Q: Which surface of the target does the binder cover? The target is an HPr family phosphocarrier protein from a Planctomycetota bacterium: MDERTEAERSARIVNTEGLHARPCHDVVSVALEYECEFRVACRGTQVDGRGVMTLMTLGAANGDELVLWARGEGAEELVERVARLVEAGFEQSA

The starting binder is a nanobody, numbered sequentially along its chain: DVQLVESGGGLVQAGGSLRVSCAASGRLDSNLPPGWFRQAPGKEREFVAAISSIFEKSYYADSVKGRFTISRDSAKNTVYLQMNSLKPEDTAVYYCAAAGYFRLNNNPHETYYVYWGQGTQVTVSS

A: Its CDR loops cover a beta sheet, including the target's Glu6 to Ser10 strand, Gln46, Val67 and Trp69, and reach helical Glu76. Every structure and binding effect here comes from computation, with nothing measured.

Q: How does the nanobody mutant Leu32Tyr/Tyr101Leu/Asn105Asp fare?

A: It is inferior to the starting design by the score. Leu32 in CDR1 rests against target Glu65, and Tyr101 in CDR3 against target Glu8 and Arg9, while Asn105 grazes target Glu6. The mutant has no reliable pose, so the cause is unclear.

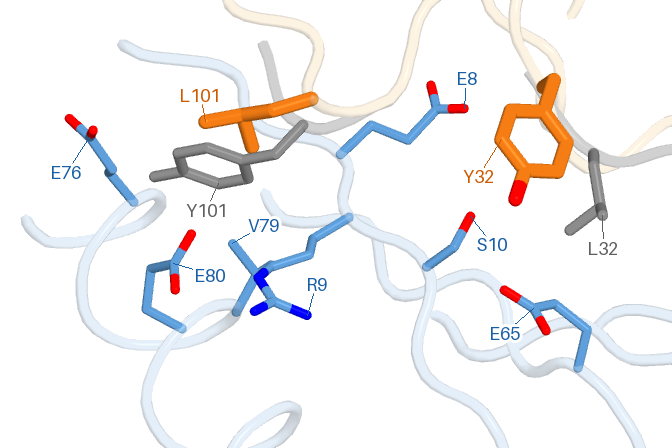
Tyr101Leu and Leu32Tyr near target Glu8, Arg9 and Glu65, with old side chains gray, new ones orange and target residues blue. Only one of the repeated predictions is pictured each time, with dashes for its possible hydrogen bonds; the discussion ignores those that don't recur across predictions.

Q: What about Asp29Glu/Phe102Asp/Asn105Asp?

A: Predicted affinity decreases. Asp29 touches target Arg43, and Phe102 pairs its backbone with target Glu8. The mutant's placement is uncertain, but extra carboxylates may be repelled by this glutamate-bearing strand.

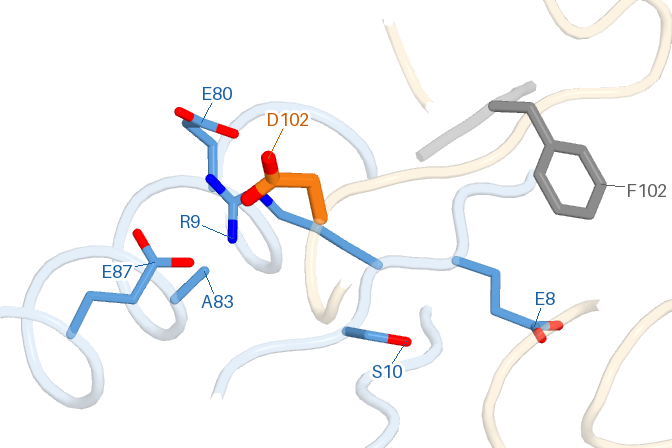
Phe102Asp, laid onto the earlier pose, near target Glu8, Arg9 and Ser10.

Q: And Asp29Tyr/Ser52Phe/Gly100Ala?

A: The score is essentially unchanged. In CDR2, Phe52 trades serine's hydrogen bond to target Glu8 for packing on Glu6 and Glu8. Tyr29 loses target Arg43, and Ala100 hardly engages. The pose shifts, with CDR2 gains apparently offsetting CDR1 losses.

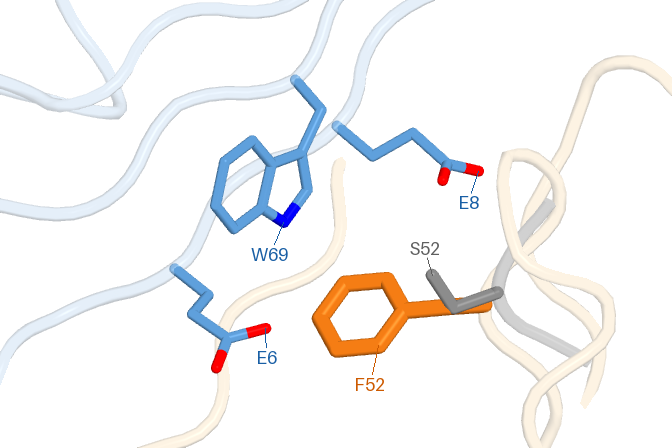
Ser52Phe beside target Glu6, Glu8 and Trp69.

Q: What does Leu32Ile/Lys57Arg/Arg103Lys do?

A: It underperforms in silico. Lys57 and Arg103 form salt bridges with target Glu6 and Glu76, respectively. The mutations preserve charge and hydrophobic character, yet no dependable pose emerges to explain the decline.

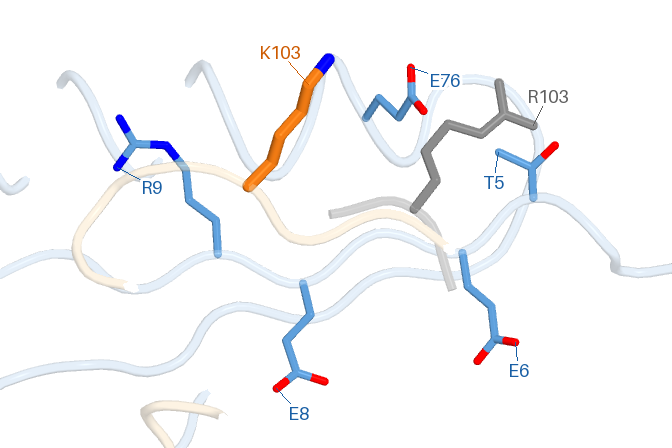
Arg103Lys, superposed on the earlier pose, near target Glu6 and Glu76.

Q: How about Ile54Tyr/Gly100Ser/Tyr101Phe?

A: A weaker binder is expected. Ile54 in CDR2 lies on the target's Gln46, Val67 and Trp69, where a rigid ring might fit poorly. With two CDR3 mutations alongside and an unresolved pose, that remains conjecture.

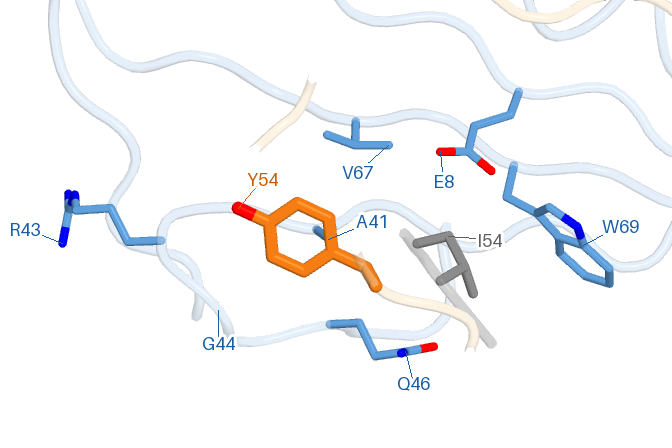
Ile54Tyr among target Ala41, Gln46, Val67 and Trp69.

Q: And Ile54Gly/Tyr101Ile/Arg103Trp?

A: The modelled interface deteriorates, and the pose is unreliable. Glycine removes the side chain covering target Val67 and Trp69, isoleucine replaces the ring against target Arg9, and tryptophan cannot form a salt bridge. Any could contribute.

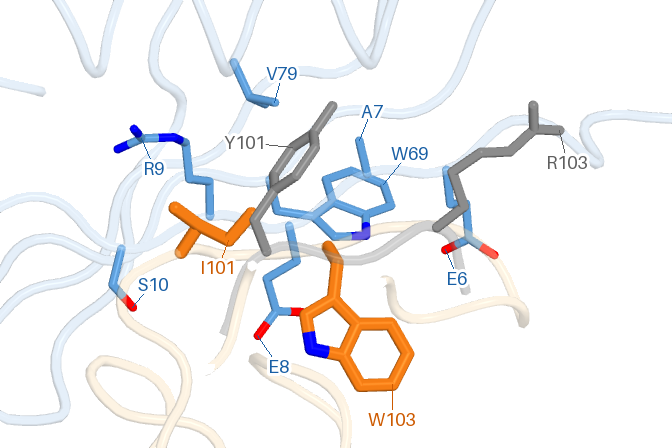
Tyr101Ile and Arg103Trp, placed on the earlier pose, near target Glu8, Arg9 and Val79.

Q: What happens with Ser52Thr/Ser53Ala in CDR2?

A: Predicted affinity increases, and this mutant becomes the current lead. Thr52 gives up serine's hydrogen bond to target Glu8. Ala53 retains its backbone bond to Glu8 and adds packing on target Val67, while Pro33 eases away from that valine. A methyl group plausibly suits this nonpolar spot better than a hydroxyl, though neither mutation appears alone.

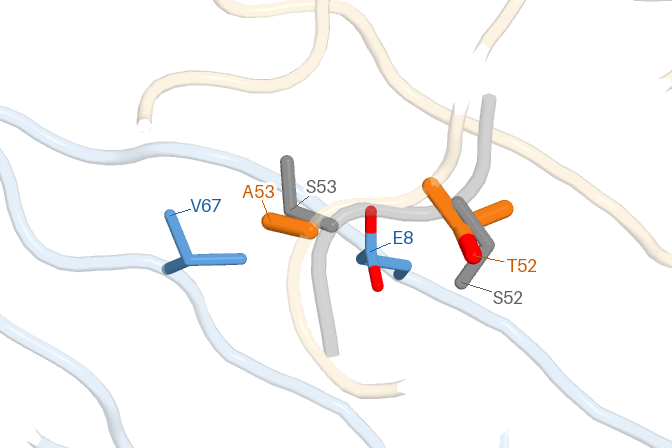
Ser53Ala and Ser52Thr beside target Glu8 and Val67.

Q: How does Ser58Thr/Leu104Tyr compare with the current lead?

A: It is about level by the score, so neither mutation is kept. Position 58 stays off the target. Tyr104 preserves leucine's backbone pairing with target Glu6, adds packing on Ala7 and Trp69, and hydrogen bonds to Glu8. These extra contacts bring no evident gain here.

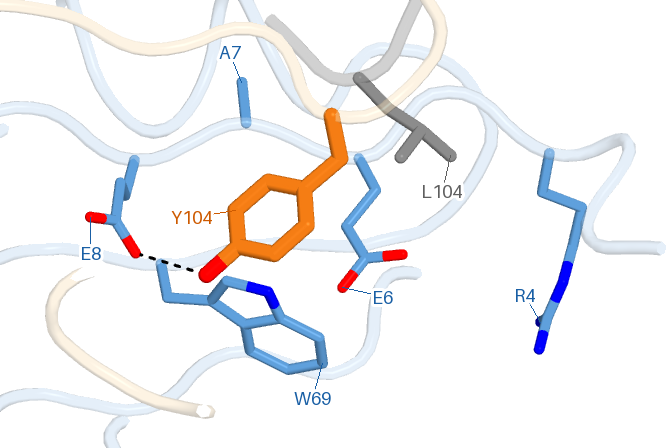
Leu104Tyr against target Glu6, Ala7, Glu8 and Trp69.

Q: And Pro33Ala/Gly100Arg/Leu104Tyr?

A: Predicted affinity decreases sharply. Pro33 and Gly100 only brush the strand around target Glu8, but proline's rigidity and glycine's flexibility can both shape loops. The mutant lacks a trustworthy pose, so contacts offer no explanation.

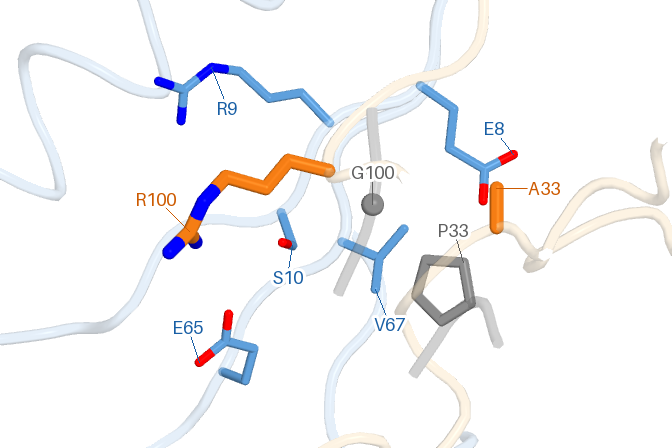
Gly100Arg and Pro33Ala near target Glu8, Ser10 and Val67.

Q: What of Pro33Leu/Leu104Ile/Tyr115Arg?

A: It is far inferior by the score, with no settled pose. Tyr115 in CDR3 packs on and hydrogen bonds to target Glu65, and Leu104 pairs with target Glu6. Losing the ring or altering loop shape could each matter.

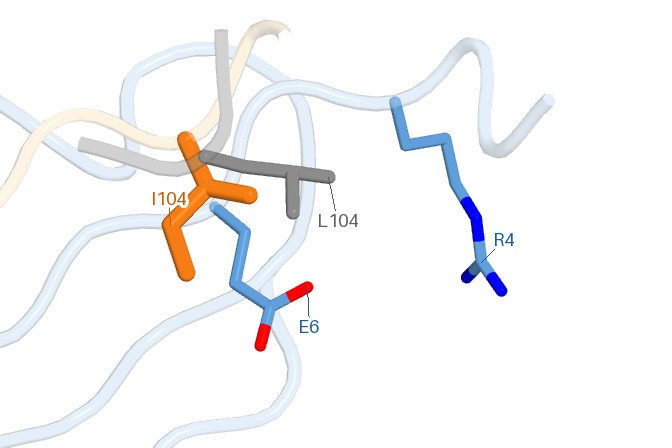
Leu104Ile near target Arg4 and Glu6.

Q: What comes of Ile54Met/Gly100Arg/Leu104Tyr?

A: The modelled interface improves, making this the current lead. Met54 retains isoleucine's packing on target Gln46, Val67 and Trp69 and extends to Arg39 and Ala41, as a longer, flexible chain can. Arg100 pairs its backbone with target Ser10, despite the like charge of target Arg9 nearby. Tyr104 again reaches target Glu8 and Trp69. Those last two mutations fare very badly with Pro33Ala and Ile54, so their value seems to depend on context.

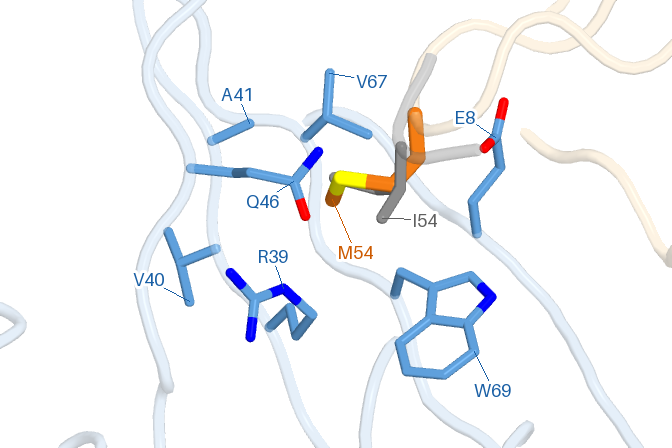
Ile54Met among target Arg39, Ala41, Gln46, Val67 and Trp69.

Q: How does Ala53Asn/Phe102Lys do?

A: It is expected to be a much weaker binder. Ala53 sits on target Val67, and Phe102 packs on target Glu8 as well as pairing backbones with it. Polar replacements may spoil that packing, although the pose is too uncertain to tell.

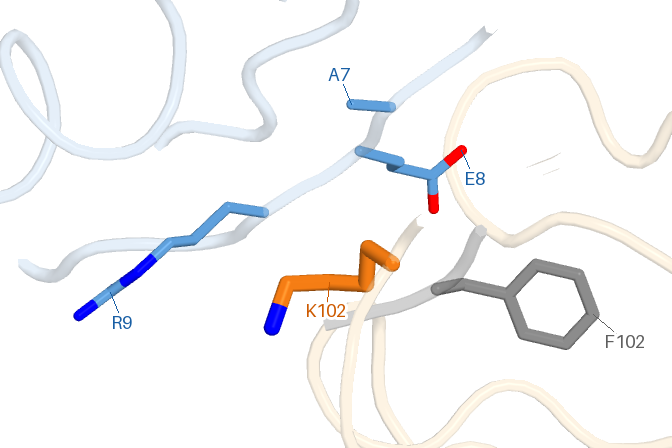
Phe102Lys beside target Ala7, Glu8 and Arg9.

Q: And Tyr101Asn/Arg103Thr/Tyr104Asp, all in CDR3?

A: This mutant underperforms the current lead in silico. Asn101 still touches target Arg9 but loses tyrosine's hydrogen bond to Glu76, and Thr103 contacts that glutamate without a salt bridge. Asp104 keeps the backbone pairing, yet abandons target Trp69 and Glu8 and puts negative charge beside Glu6. Lost aromatic packing and repulsion are plausible causes.

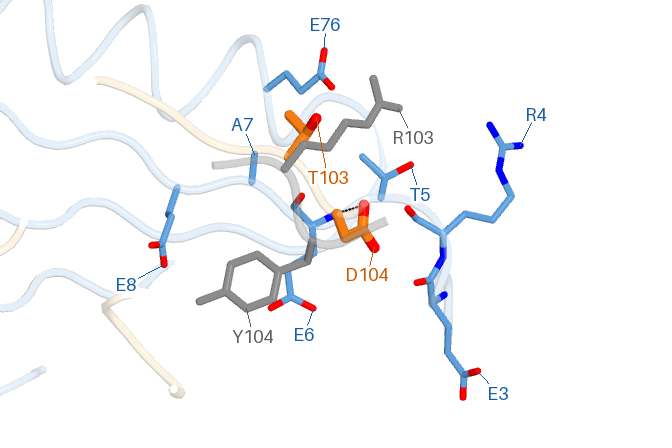
Tyr104Asp and Arg103Thr near target Glu6, Ala7 and Glu76.

Q: What about Phe55Asn/Arg103Tyr/Thr111Asp?

A: It is superior by the score and takes over as the current lead. In CDR2, Asn55 exchanges phenylalanine's packing on target Trp69 for hydrogen bonds to Glu6 and Arg39, as an amide can both donate and accept. Tyr103 packs on target Ala7 and Glu76, so the salt bridge appears dispensable. Asp111 makes no lasting contact.

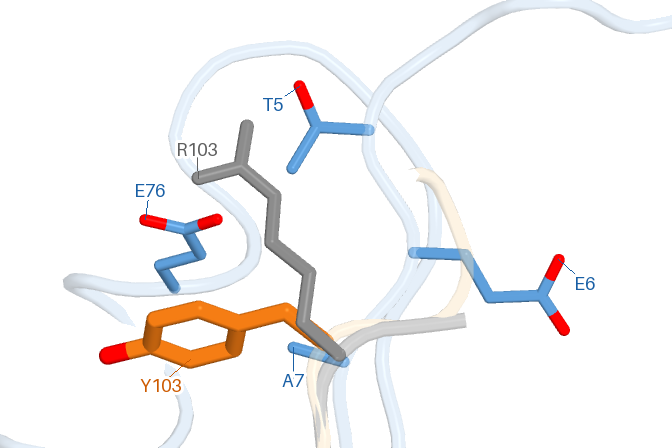
Arg103Tyr beside target Ala7 and Glu76.

Q: And Pro33Ala/Lys57Arg?

A: The modelled interface deteriorates badly, leaving no credible pose. In the current lead, Pro33 just grazes target Glu8 and Lys57 has no persistent partner, so direct contacts do not account for this.

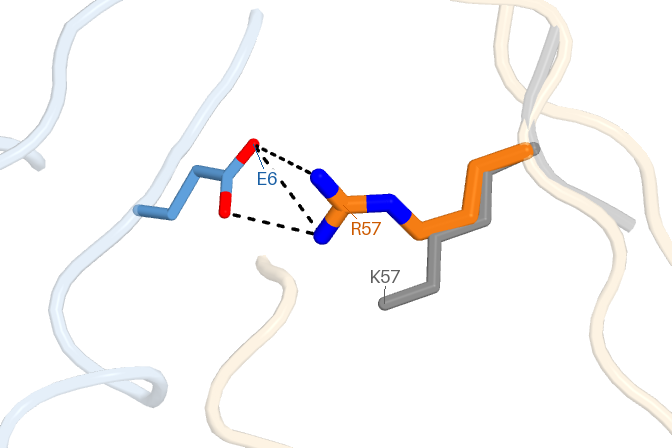
Lys57Arg near target Glu6.

Q: How does Pro33Ala/Glu56Gly/Asn106Arg fare?

A: Predicted affinity decreases greatly. Ala33 skims target Glu8 as proline does, Gly56 stays clear, and Arg106 gains a salt bridge to target Glu76. Elsewhere, the binder's Arg27 nears target Arg43 and Asn105 loses a hydrogen bond to target Arg4. These shifts hardly explain so large a drop.

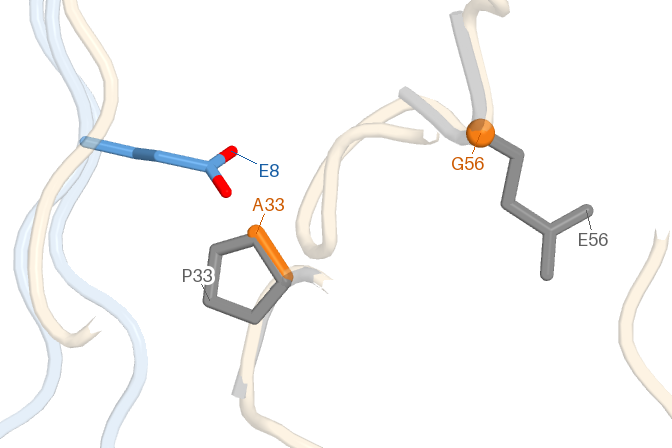
Pro33Ala and Glu56Gly, shown with target Glu8.

Q: What does Met54Leu/Arg100Gly/Tyr104Ile give?

A: A far weaker binder is predicted, without a reliable pose. Met54 spans the target's sheet, Arg100 pairs with target Ser10, and Tyr104 reaches target Trp69. Shortening all three may remove too much support at once.

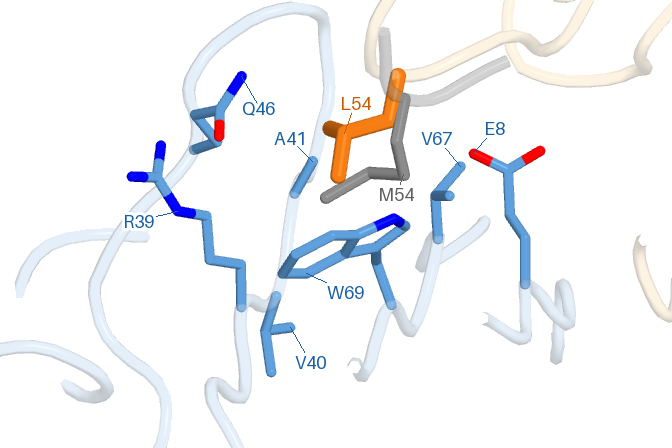
Met54Leu among target Ala41, Gln46, Val67 and Trp69.

Q: And Asp29Ile/Pro33Ala/Tyr103Asn?

A: It outperforms the current lead in silico and replaces it. Asn103 swaps tyrosine's packing for a hydrogen bond to target Glu76. Ile29 has no stable contact, but removing aspartate near target Glu65 may ease repulsion. The binder's Arg27 and Arg100 gain salt bridges to target Glu65 and Glu87, respectively, while Met54 and Asn55 let go of Arg39. Ala33 still only grazes target Glu8, so despite the earlier declines, alanine is tolerated in this combination.

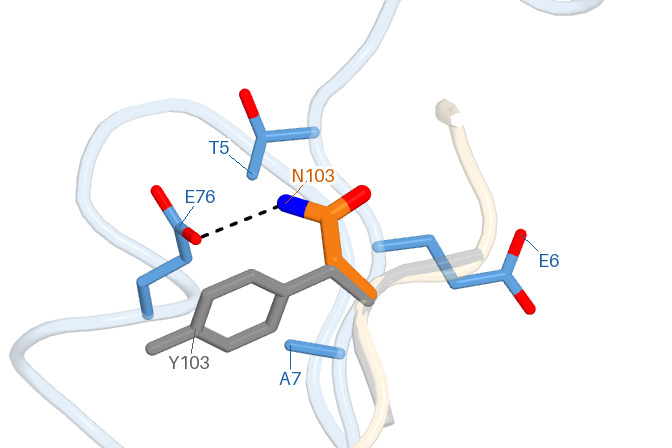
Tyr103Asn near target Ala7 and Glu76.

Q: Which design is best overall?

A: That last mutant, which is far superior to the start by the score and has a confidently predicted interface. It carries Asp29Ile/Pro33Ala/Ser52Thr/Ser53Ala/Ile54Met/Phe55Asn/Gly100Arg/Arg103Asn/Leu104Tyr/Thr111Asp.

Its sequence is: DVQLVESGGGLVQAGGSLRVSCAASGRLISNLAPGWFRQAPGKEREFVAAITAMNEKSYYADSVKGRFTISRDSAKNTVYLQMNSLKPEDTAVYYCAAARYFNYNNNPHEDYYVYWGQGTQVTVSS

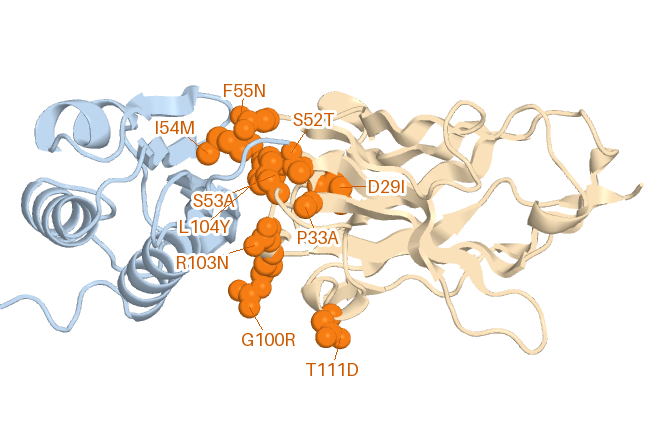
The final complex, with the target pale blue, the binder pale orange and side chains that differ from the start as orange spheres.

Q: What does this target want from a binder?

A: The predictions favor a CDR3 that runs along the target's strand, with binder positions 100, 102 and 104 pairing backbones with Ser10, Glu8 and Glu6. The best design adds aromatic packing from Tyr101, Phe102 and Tyr104, and a hydrogen bond donor at 103 for target Glu76. In CDR2, the predictions favor a small residue at 53, flexible, hydrophobic methionine at 54 over target Ala41, Gln46, Val67 and Trp69, and an amide at 55 facing target Glu6. Binder arginines at 27 and 100 complement target Glu65 and Glu87.

The predictions discourage acidic residues at binder positions 102, 104 and 105, replacing the rings at 101 and 102, and glycine or tyrosine at 54. Position 33 calls for caution, since most mutants altering it fare very poorly. Because every mutation arrives with others, these preferences are inferences from combinations.